# Reading a minibinder's interface with Lutibacter phosphoglycolate phosphatase

The starting design is an 88-residue minibinder with three helices and no reliably predicted position on its target, phosphoglycolate phosphatase from Lutibacter.

Target sequence: MSILNSYNNVIWDWNGTLLNDVQLCIEIVNDFLKIQNKTTLTIDSYKNAFDFPIIEYYKSVGLEFDEASFEELTHKFIYKYNSNVMKQPLHNHVLKVLDYCKTNNKTQYILTAANEKDVLKFINKFNITPYFKHITGLTNYRAESKTAIGIELMKQQQISTNSTVLIGDTTHDFEVAEQLNIDCILIANGHQNKERLERKSSKNTIVVSSLKELLYVQ

Starting binder: QLPEELEERLGELYRILMFAGIMAGFSEAEQQKLAAKAQAMIEDFEEDYEASDDDDDDEDDERLKELQKKFQSLFRRMMKEMKKKDDD

The predicted pose of the binder on its target:
């Protein structure tokens, strides 16, 4: 029996959860550090330090900047990320977990702060579009937040809070799940390590090491 | 009203601004204020485009550069307000 057995609805985060974009983020920050002749990050030091607000993260890893250069670093990060994100792979075991949910009649959704059109192109490229009943992301300049579009998703799709889980990879995903009044599972194979995610743990939050562990819990 | 390519470029500018707010640690209230002000600037951009009889790609590039400058100015003002609040 899977940890997902008690849920009829699964809401998937995209970045860091289904899409494996962690190495891209590390590479971009390391490019900034190299330009400043600073020590680069390992995957472990990235995952341990990555958090919001990002300005404190940049300081903690040794990046030097003022207000103007912080804005420039942020723009460069976003540009490099958006230019390369479509080349990134899915996490291991994504297809197995999506297929498990489909075979067991669980309804699946995507909720993301990413551009909705870009995510649609990605899931079409990997032929995983049929797994999802609805994909919700930023479509234009009218969307305010991931929480706001998540509330709209729940309302429009008539999703029950009682049998629904949000699966993500950051403590921000836990905060979104709380605002939606649904359960949360956090995957420690994304942007934040297990220890950081467990510090946010509550009675209603489960932290697993990878997507594979969703299938093996009896 | 806007050509699809121009709408996509507007969306990109908006998403960069919203992501910058998140990266700067704006509260939910500050992020909503940033969004509302940016959306008002985009509405002005759309009205100016519709009022123009000239459909020139170079003019569109200049309009987008001007909007980006407005977004940068907005972001800097809100960063300054946030920093003053923290000092108090």
């Amino acid at each position: 029996m899977s940890i997902l057995n008690s849920y009829n609805n699964v809401i998937w985060d995209w970045n860091g959860t289904l899409l494996n974009d962690v190495q891209l983020c590390i590479e971009i920050v390391n490019d900034f550090l190299k330009i400043q002749n600073k020590t680069t990050l390992t995957i472990d030091s990235y995952k341990n330090a990555f958090d919001f607000p990002i300005i404190e993260y940049y300081k903690s890893v040794g990046l030097e900047f003022d207000e103007a250069s912080f804005e420039e670093l942020t723009h460069k990060f976003i540009y490099k990320y958006n230019s390369n994100v479509m080349k990134q792979p899915l996490h291991n075991h994504v297809l197995k977990v999506l297929d498990y949910c489909k075979t067991n009649n669980k309804t699946q959704y995507i909720l993301t702060a990413a551009n909705e059109k870009d995510v649609l192109k990605f899931i079409n490229k990997f032929n995983i579009t049929p797994y999802f009943k609805h994909i919700t992301g930023l479509t234009n300049y009218r969307a305010e937040s991931k929480t706001a579009i998540g509330i709209e998703l729940m309302k429009q799709q008539q999703i029950s809070t009682n049998s629904t889980v949000l699966i993500g990879d950051t403590t921000h995903d836990f905060e979104v799940a709380e605002q939606l009044n649904i359960d949360c599972i956090l995957i420690a194979n994304g942007h934040q390590n297990k220890e950081r995610l467990e510090r946010k743990s509550s009675k209603n939050t489960i932290v697993v090491s990878s997507l594979k562990e969703l299938l093996y819990v009896q | 009203q806007l050509p699809e390519e121009l709408e996509e470029r507007l969306g990109e500018l908006y998403r960069i601004l919203m992501f910058a707010g998140i990266m700067a640690g704006f509260s939910e209230a500050e992020q909503q204020k940033l969004a509302a002000k940016a959306q008002a600037m985009i509405e002005d951009f759309e009205e100016d485009y519709e009022a123009s009889d000239d459909d020139d790609d170079d003019e569109d590039d200049e309009r987008l550069k001007e909007l980006q400058k407005k977004f940068q100015s907005l972001f800097r003002r809100m960063m300054k307000e946030m920093k003053k609040k923290d000092d108090d």

Every structure and binding outcome here is computed, not measured. Each variant is made from the parent, meaning the best design so far, and all substitutions are in the binder.

## R to Y at position 15, G to S at 25, K to D at 83

Judged against the parent, these substitutions confer essentially no change in predicted binding. They alter helix 1, a loop and helix 3, respectively, but the binder still has no clear placement, so they are set aside.

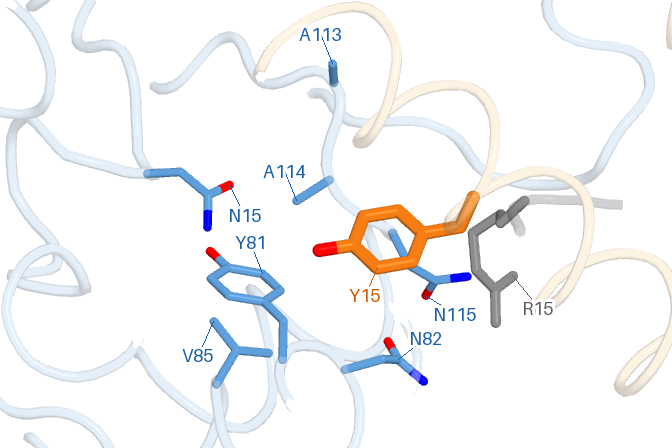
R to Y at position 15 near target residues including Y81, A113 and N115, with the old side chain gray, the new one orange and target residues blue. These views use one predicted model apiece and draw its polar contacts as dashes; the discussion ignores those that don't recur across predictions.

## E to M at position 7, R to D at 15, R to S at 76

Once these substitutions are made, the binder is predicted to bind much as before. Removing or reversing charges on helices 1 and 3 leaves its position uncertain, and the parent stays.

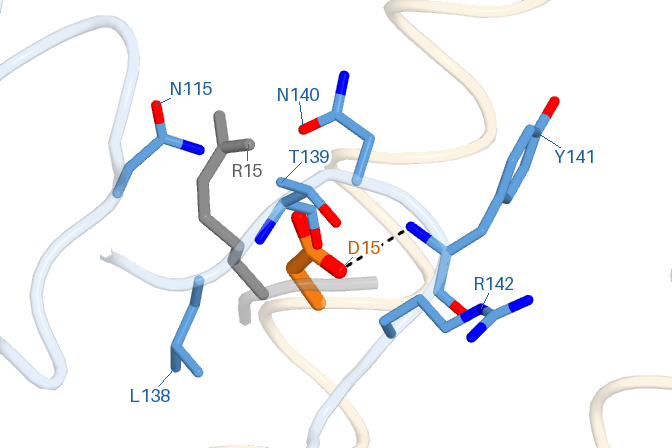
R to D at position 15, with target N115 and L138 through R142.

## I to F at position 16, A to V at 20, E to L at 46

As for this trio, the modeled binder ends up binding about as well as before. Extra hydrophobic surface on helices 1 and 2 does not establish an interface and is not kept.

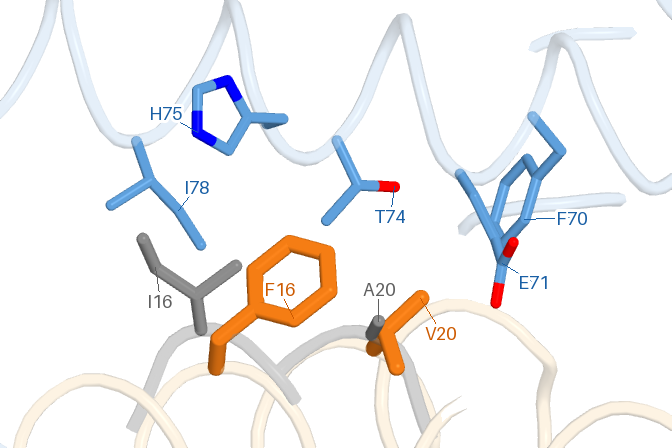
I to F at position 16 and A to V at 20, with target F70, E71, T74, H75 and I78.

## L to M at position 10

With methionine at position 10, engagement with the target likely remains steady. This conservative exchange in helix 1 leaves the placement unresolved and is dropped.

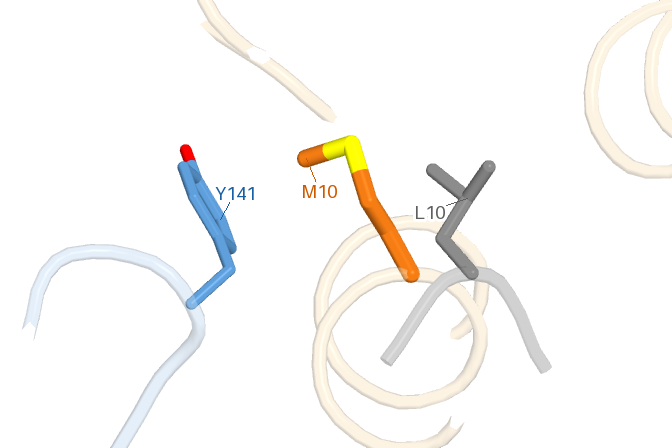
L to M at position 10, with target Y141.

## Q to L at position 68

Versus the parent, the leucine variant is probably an equally good binder. Helix 3 loses a polar amide, but there are still no dependable contacts to interpret. The parent stays.

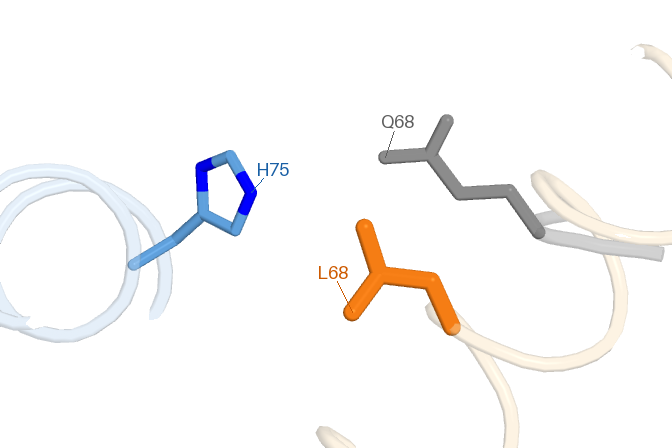
Q to L at position 68, with target H75.

## I to L at position 42, Q to E at 72, K to F at 83

These substitutions in helices 2 and 3 confer no real change in predicted binding. The binder remains unsettled, and the starting design is still the parent.

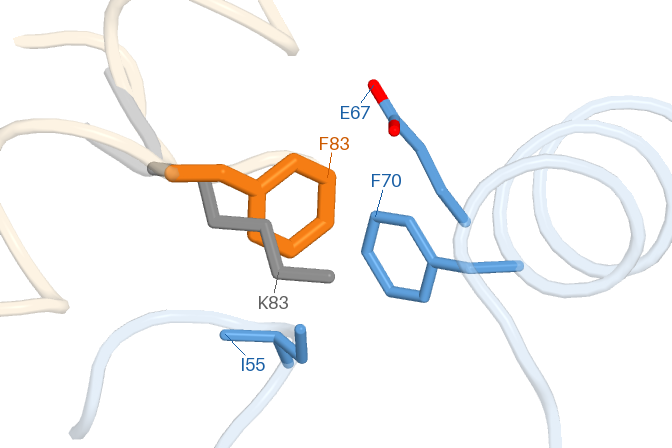
K to F at position 83, with target I55, E67 and F70 and the old binder overlaid on the new pose.

## M to S at position 23

Once serine replaces methionine in helix 1, the binder is predicted to bind far more tightly. It now takes up a defined position. S23 rests against target I54 and F70, and its backbone hydrogen-bonds to the backbones of target I54 and I55.

Those bonds do not involve the serine hydroxyl. A reasonable inference is that size matters: a short side chain lets the backbones meet where methionine may hold them apart. This variant becomes the parent.

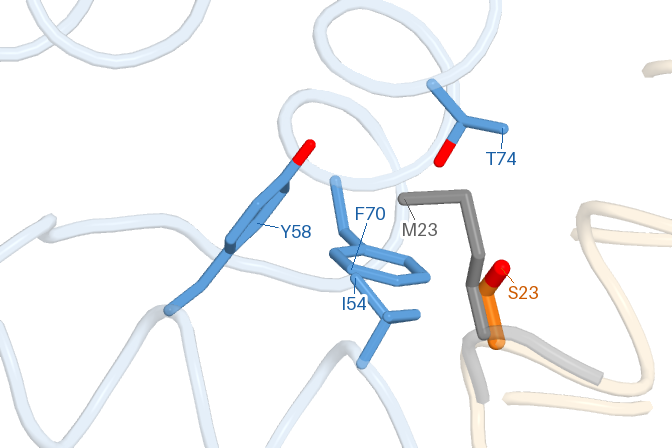
M to S at position 23, with target I54, Y58, F70 and T74.

## Q to Y at position 68, R to Y at 76, K to R at 80

With these helix 3 substitutions, the binder ends up binding far worse in the prediction. Where Q68 only grazes target H75, Y68 packs against it and hydrogen-bonds to target E71 and H75. R80 newly brushes target E67. Y76 keeps arginine's contact with target A68 but cannot keep its salt bridge to target E71.

Losing that charge pair may outweigh the new hydrogen bonds, although no substitution is isolated. The parent stays.

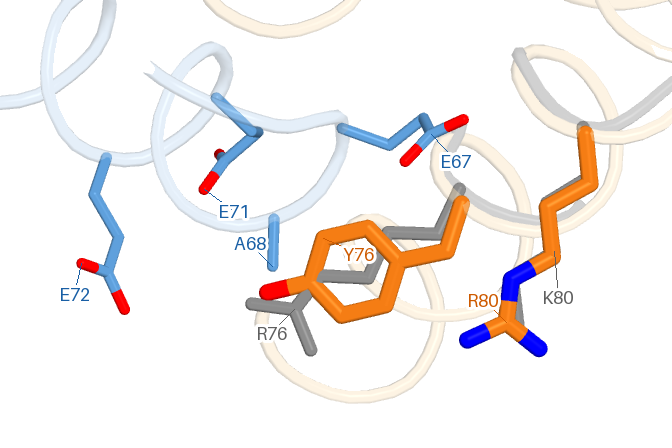
R to Y at position 76 and K to R at 80, with target E67, A68, E71 and E72.

## E to D at position 4, R to L at 15, I to V at 42

This variant's engagement with the target likely fades. On helix 1, E4 forms a salt bridge with target K117 that the shorter D4 does not, and position 15 trades contact with target N115 for L138. On helix 2, valine meets target Y141 as isoleucine does.

The helix 1 changes are the likelier causes, suggesting that reach and polarity matter here. None is carried forward.

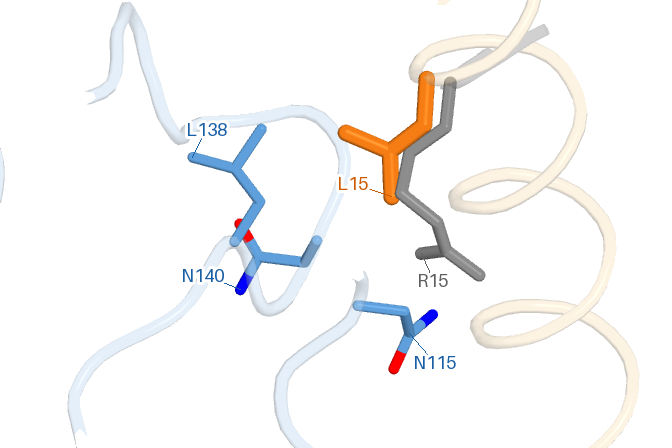
R to L at position 15, with target N115, L138 and N140.

## E to F at position 8, A to T at 35, K to E at 80

Versus the parent, this variant is probably a much weaker binder. On helix 1, F8 lies against target N115 but gives up glutamate's salt bridge to target K117. On helix 2, the branched T35 loses alanine's contact with target A143. Neither residue at position 80 makes a lasting contact, while binder R76 slips off target A68.

A second setback involving target K117 suggests that it needs acidic partners, though the other losses could contribute. The parent stays.

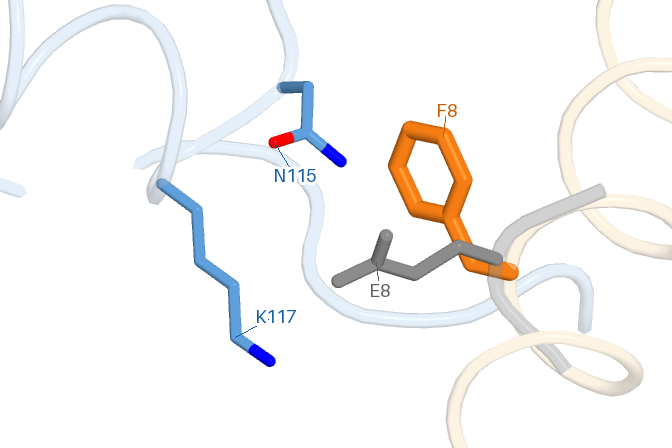
E to F at position 8, with target N115 and K117.

## Y to F at position 14, F to I at 19, A to E at 36

Judged against the parent, this set confers little change in predicted binding. On helix 1, F14 still packs against target Y141 and R142 but loses the hydrogen bond to the latter's backbone. I19 keeps contact with target I78 and lets go of T74. Position 36, on helix 2, stays out of contact, and binder K83 gains a salt bridge with target E67. Gains and losses may be minor or may cancel, and the set is dropped.

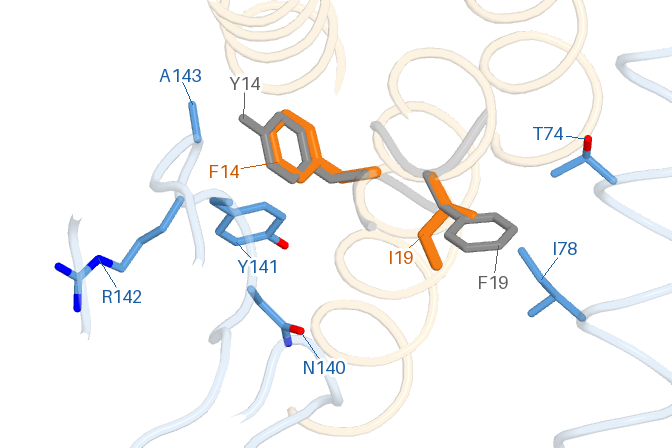
Y to F at position 14 and F to I at 19, with target T74, I78 and N140 through A143.

## Y to F at position 14 alone

With only this substitution, the binder is predicted to bind as before. Removing the hydroxyl removes the bond to the backbone of target R142, while the ring stays against target Y141 and R142. The ring therefore seems the more useful part. The parent keeps tyrosine.

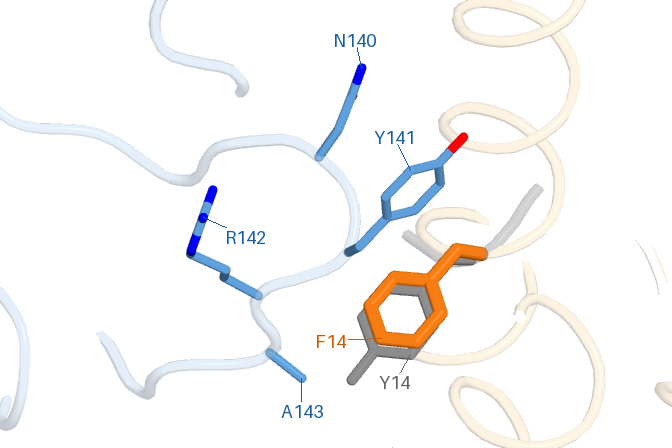
Y to F at position 14, with target N140 through A143.

## E to D at position 7, I to F at 22, Q to R at 39

As for these substitutions, the modeled binder ends up binding better. On helix 1, D7 hydrogen-bonds to target N140 and Y141, whereas E7 has no stable partner. I22 merely skims target P53, but F22 packs against target F52 and H172. On helix 2, R39 preserves glutamine's bond to the backbone of target Y141, adds one to that of R142, and forms a salt bridge with target E144. Binder M18 and A35 also meet target E144, and binder E28 hydrogen-bonds to target S145.

A ring among aromatic neighbors and a positive charge beside a carboxylate both make chemical sense, but their contributions cannot be separated. All three substitutions enter the parent.

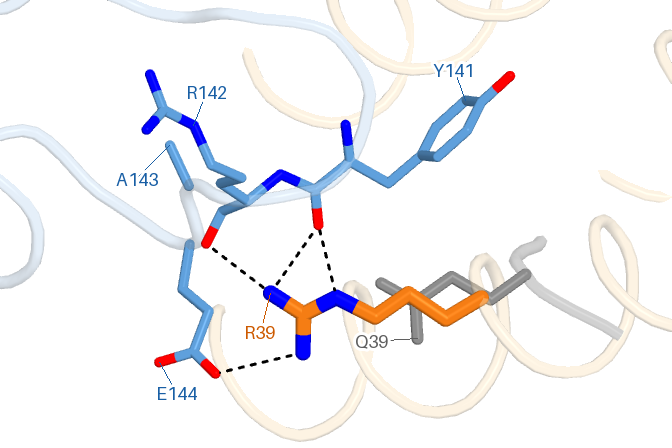
Q to R at position 39, with target Y141 through E144.

## Y to F at position 14, alongside D7, F22 and R39

With phenylalanine in this setting, engagement likely remains steady. The parent's Y14 now touches target N140 and Y141 and hydrogen-bonds to the backbone of target A143. F14 retains only the contact with Y141, so the hydroxyl again looks dispensable. The parent is unchanged.

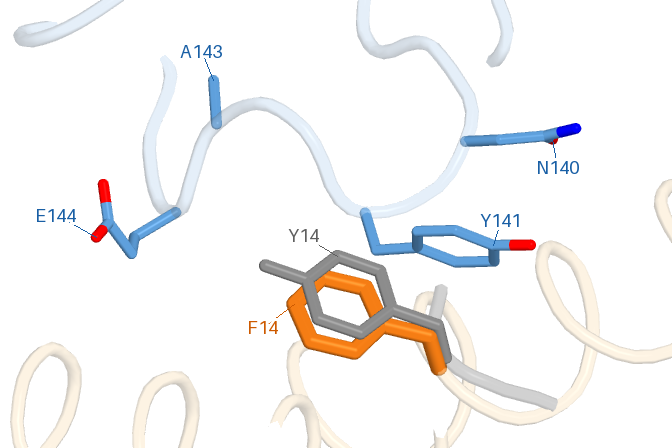
Y to F at position 14, with target N140, Y141, A143 and E144.

## A to G at position 20, S to P at 23, A to L at 24

Versus the parent, this helix 1 variant is probably the weaker binder by far. The binder shifts. P23 lies against target F50 and H191, and the backbone bonds to target I54 and I55 are gone. G20, like alanine, makes only glancing contacts, while L24 meets target A113 instead of brushing P53, I55 and F70. Binder F22 leaves target F52 for C25, F77 and Y81, and binder I16 and M18 lose target H75 and E144, respectively.

Proline has no backbone NH to donate, glycine destabilizes helices, and leucine needs more room than alanine. Any of these could spoil the close backbone approach. None is kept.

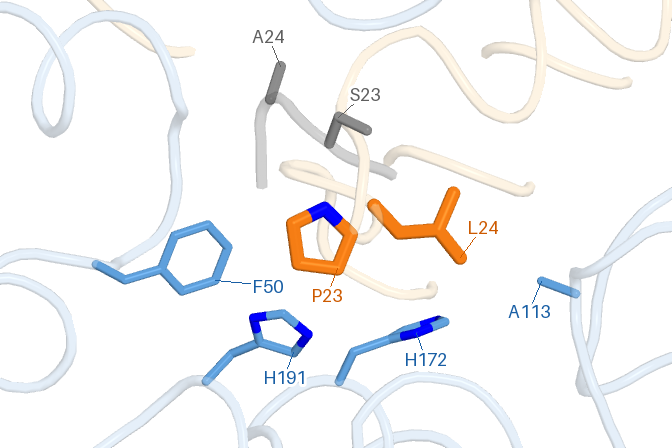
S to P at position 23 and A to L at 24, with target F50, A113, H172 and H191 and the old binder overlaid on the new pose.

## F to I at position 19, A to I at 20, E to K at 66

Judged against the parent, these substitutions confer improved predicted binding. On helix 1, I19 keeps target I78 but releases T74. Where A20 only grazes target F70 and T74, I20 packs against target E71, T74 and H75. Position 66, on helix 3, has no regular target contact either way. Binder E12 gains a hydrogen bond to target N115, and binder R15 gains one to the backbone of target A113 plus packing against A114. Binder D7 loses its bond to target N140, and binder F75 leaves target F70.

Isoleucine at 20 plausibly fills space along the target helix, but it is never tested alone. The earlier variant with valine there shows no gain, perhaps because it still carries M23. All three substitutions are kept.

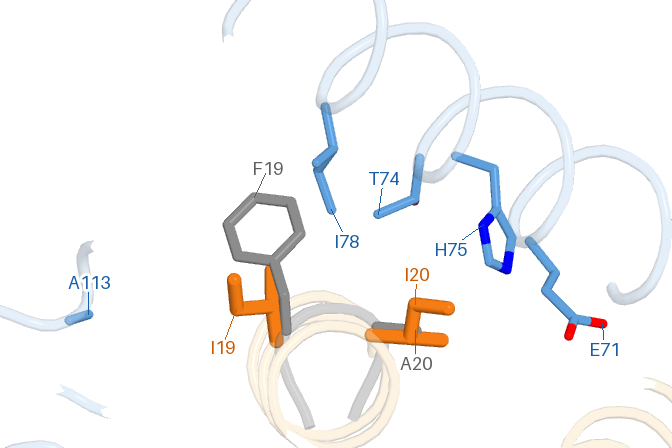
A to I at position 20 and F to I at 19, with target E71, T74, H75, I78 and A113.

## The resulting design

This last variant is the best overall, with a confidently modeled interface and far better predicted binding than the start. Its new residues are D7, I19, I20, F22, S23, R39 and K66.

Final binder: QLPEELDERLGELYRILMIIGFSAGFSEAEQQKLAAKARAMIEDFEEDYEASDDDDDDEDDERLKKLQKKFQSLFRRMMKEMKKKDDD

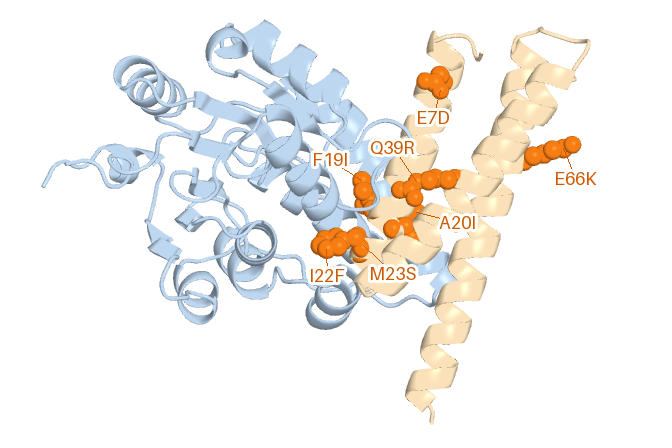
The whole final complex, with the target pale blue, the binder pale orange and side chains that differ from the start as orange spheres.

## What this target wants from a binder

The predictions most clearly favor a small residue at binder position 23, here serine, whose backbone can pair with target I54 and I55. Nearby on helix 1, grouped substitutions support an aromatic ring at 22 against target F52 and H172, and branched hydrophobic side chains at 19 and 20 along the target helix from E71 to I78. Either tyrosine or phenylalanine at 14 serves against target Y141.

Around this core, the models favor complementary charges: glutamates at binder positions 4 and 8 for target K117, arginine at 39 for target E144, and arginine at 76 for target E71. Binder R15 adds contacts with target A113 through N115.

The predictions argue against methionine at 23 and against combining proline there with glycine at 20 and leucine at 24. Less certainly, because those substitutions come in groups, they discourage shortening binder E4 or trading the salt bridges at 8 and 76 for aromatic bulk.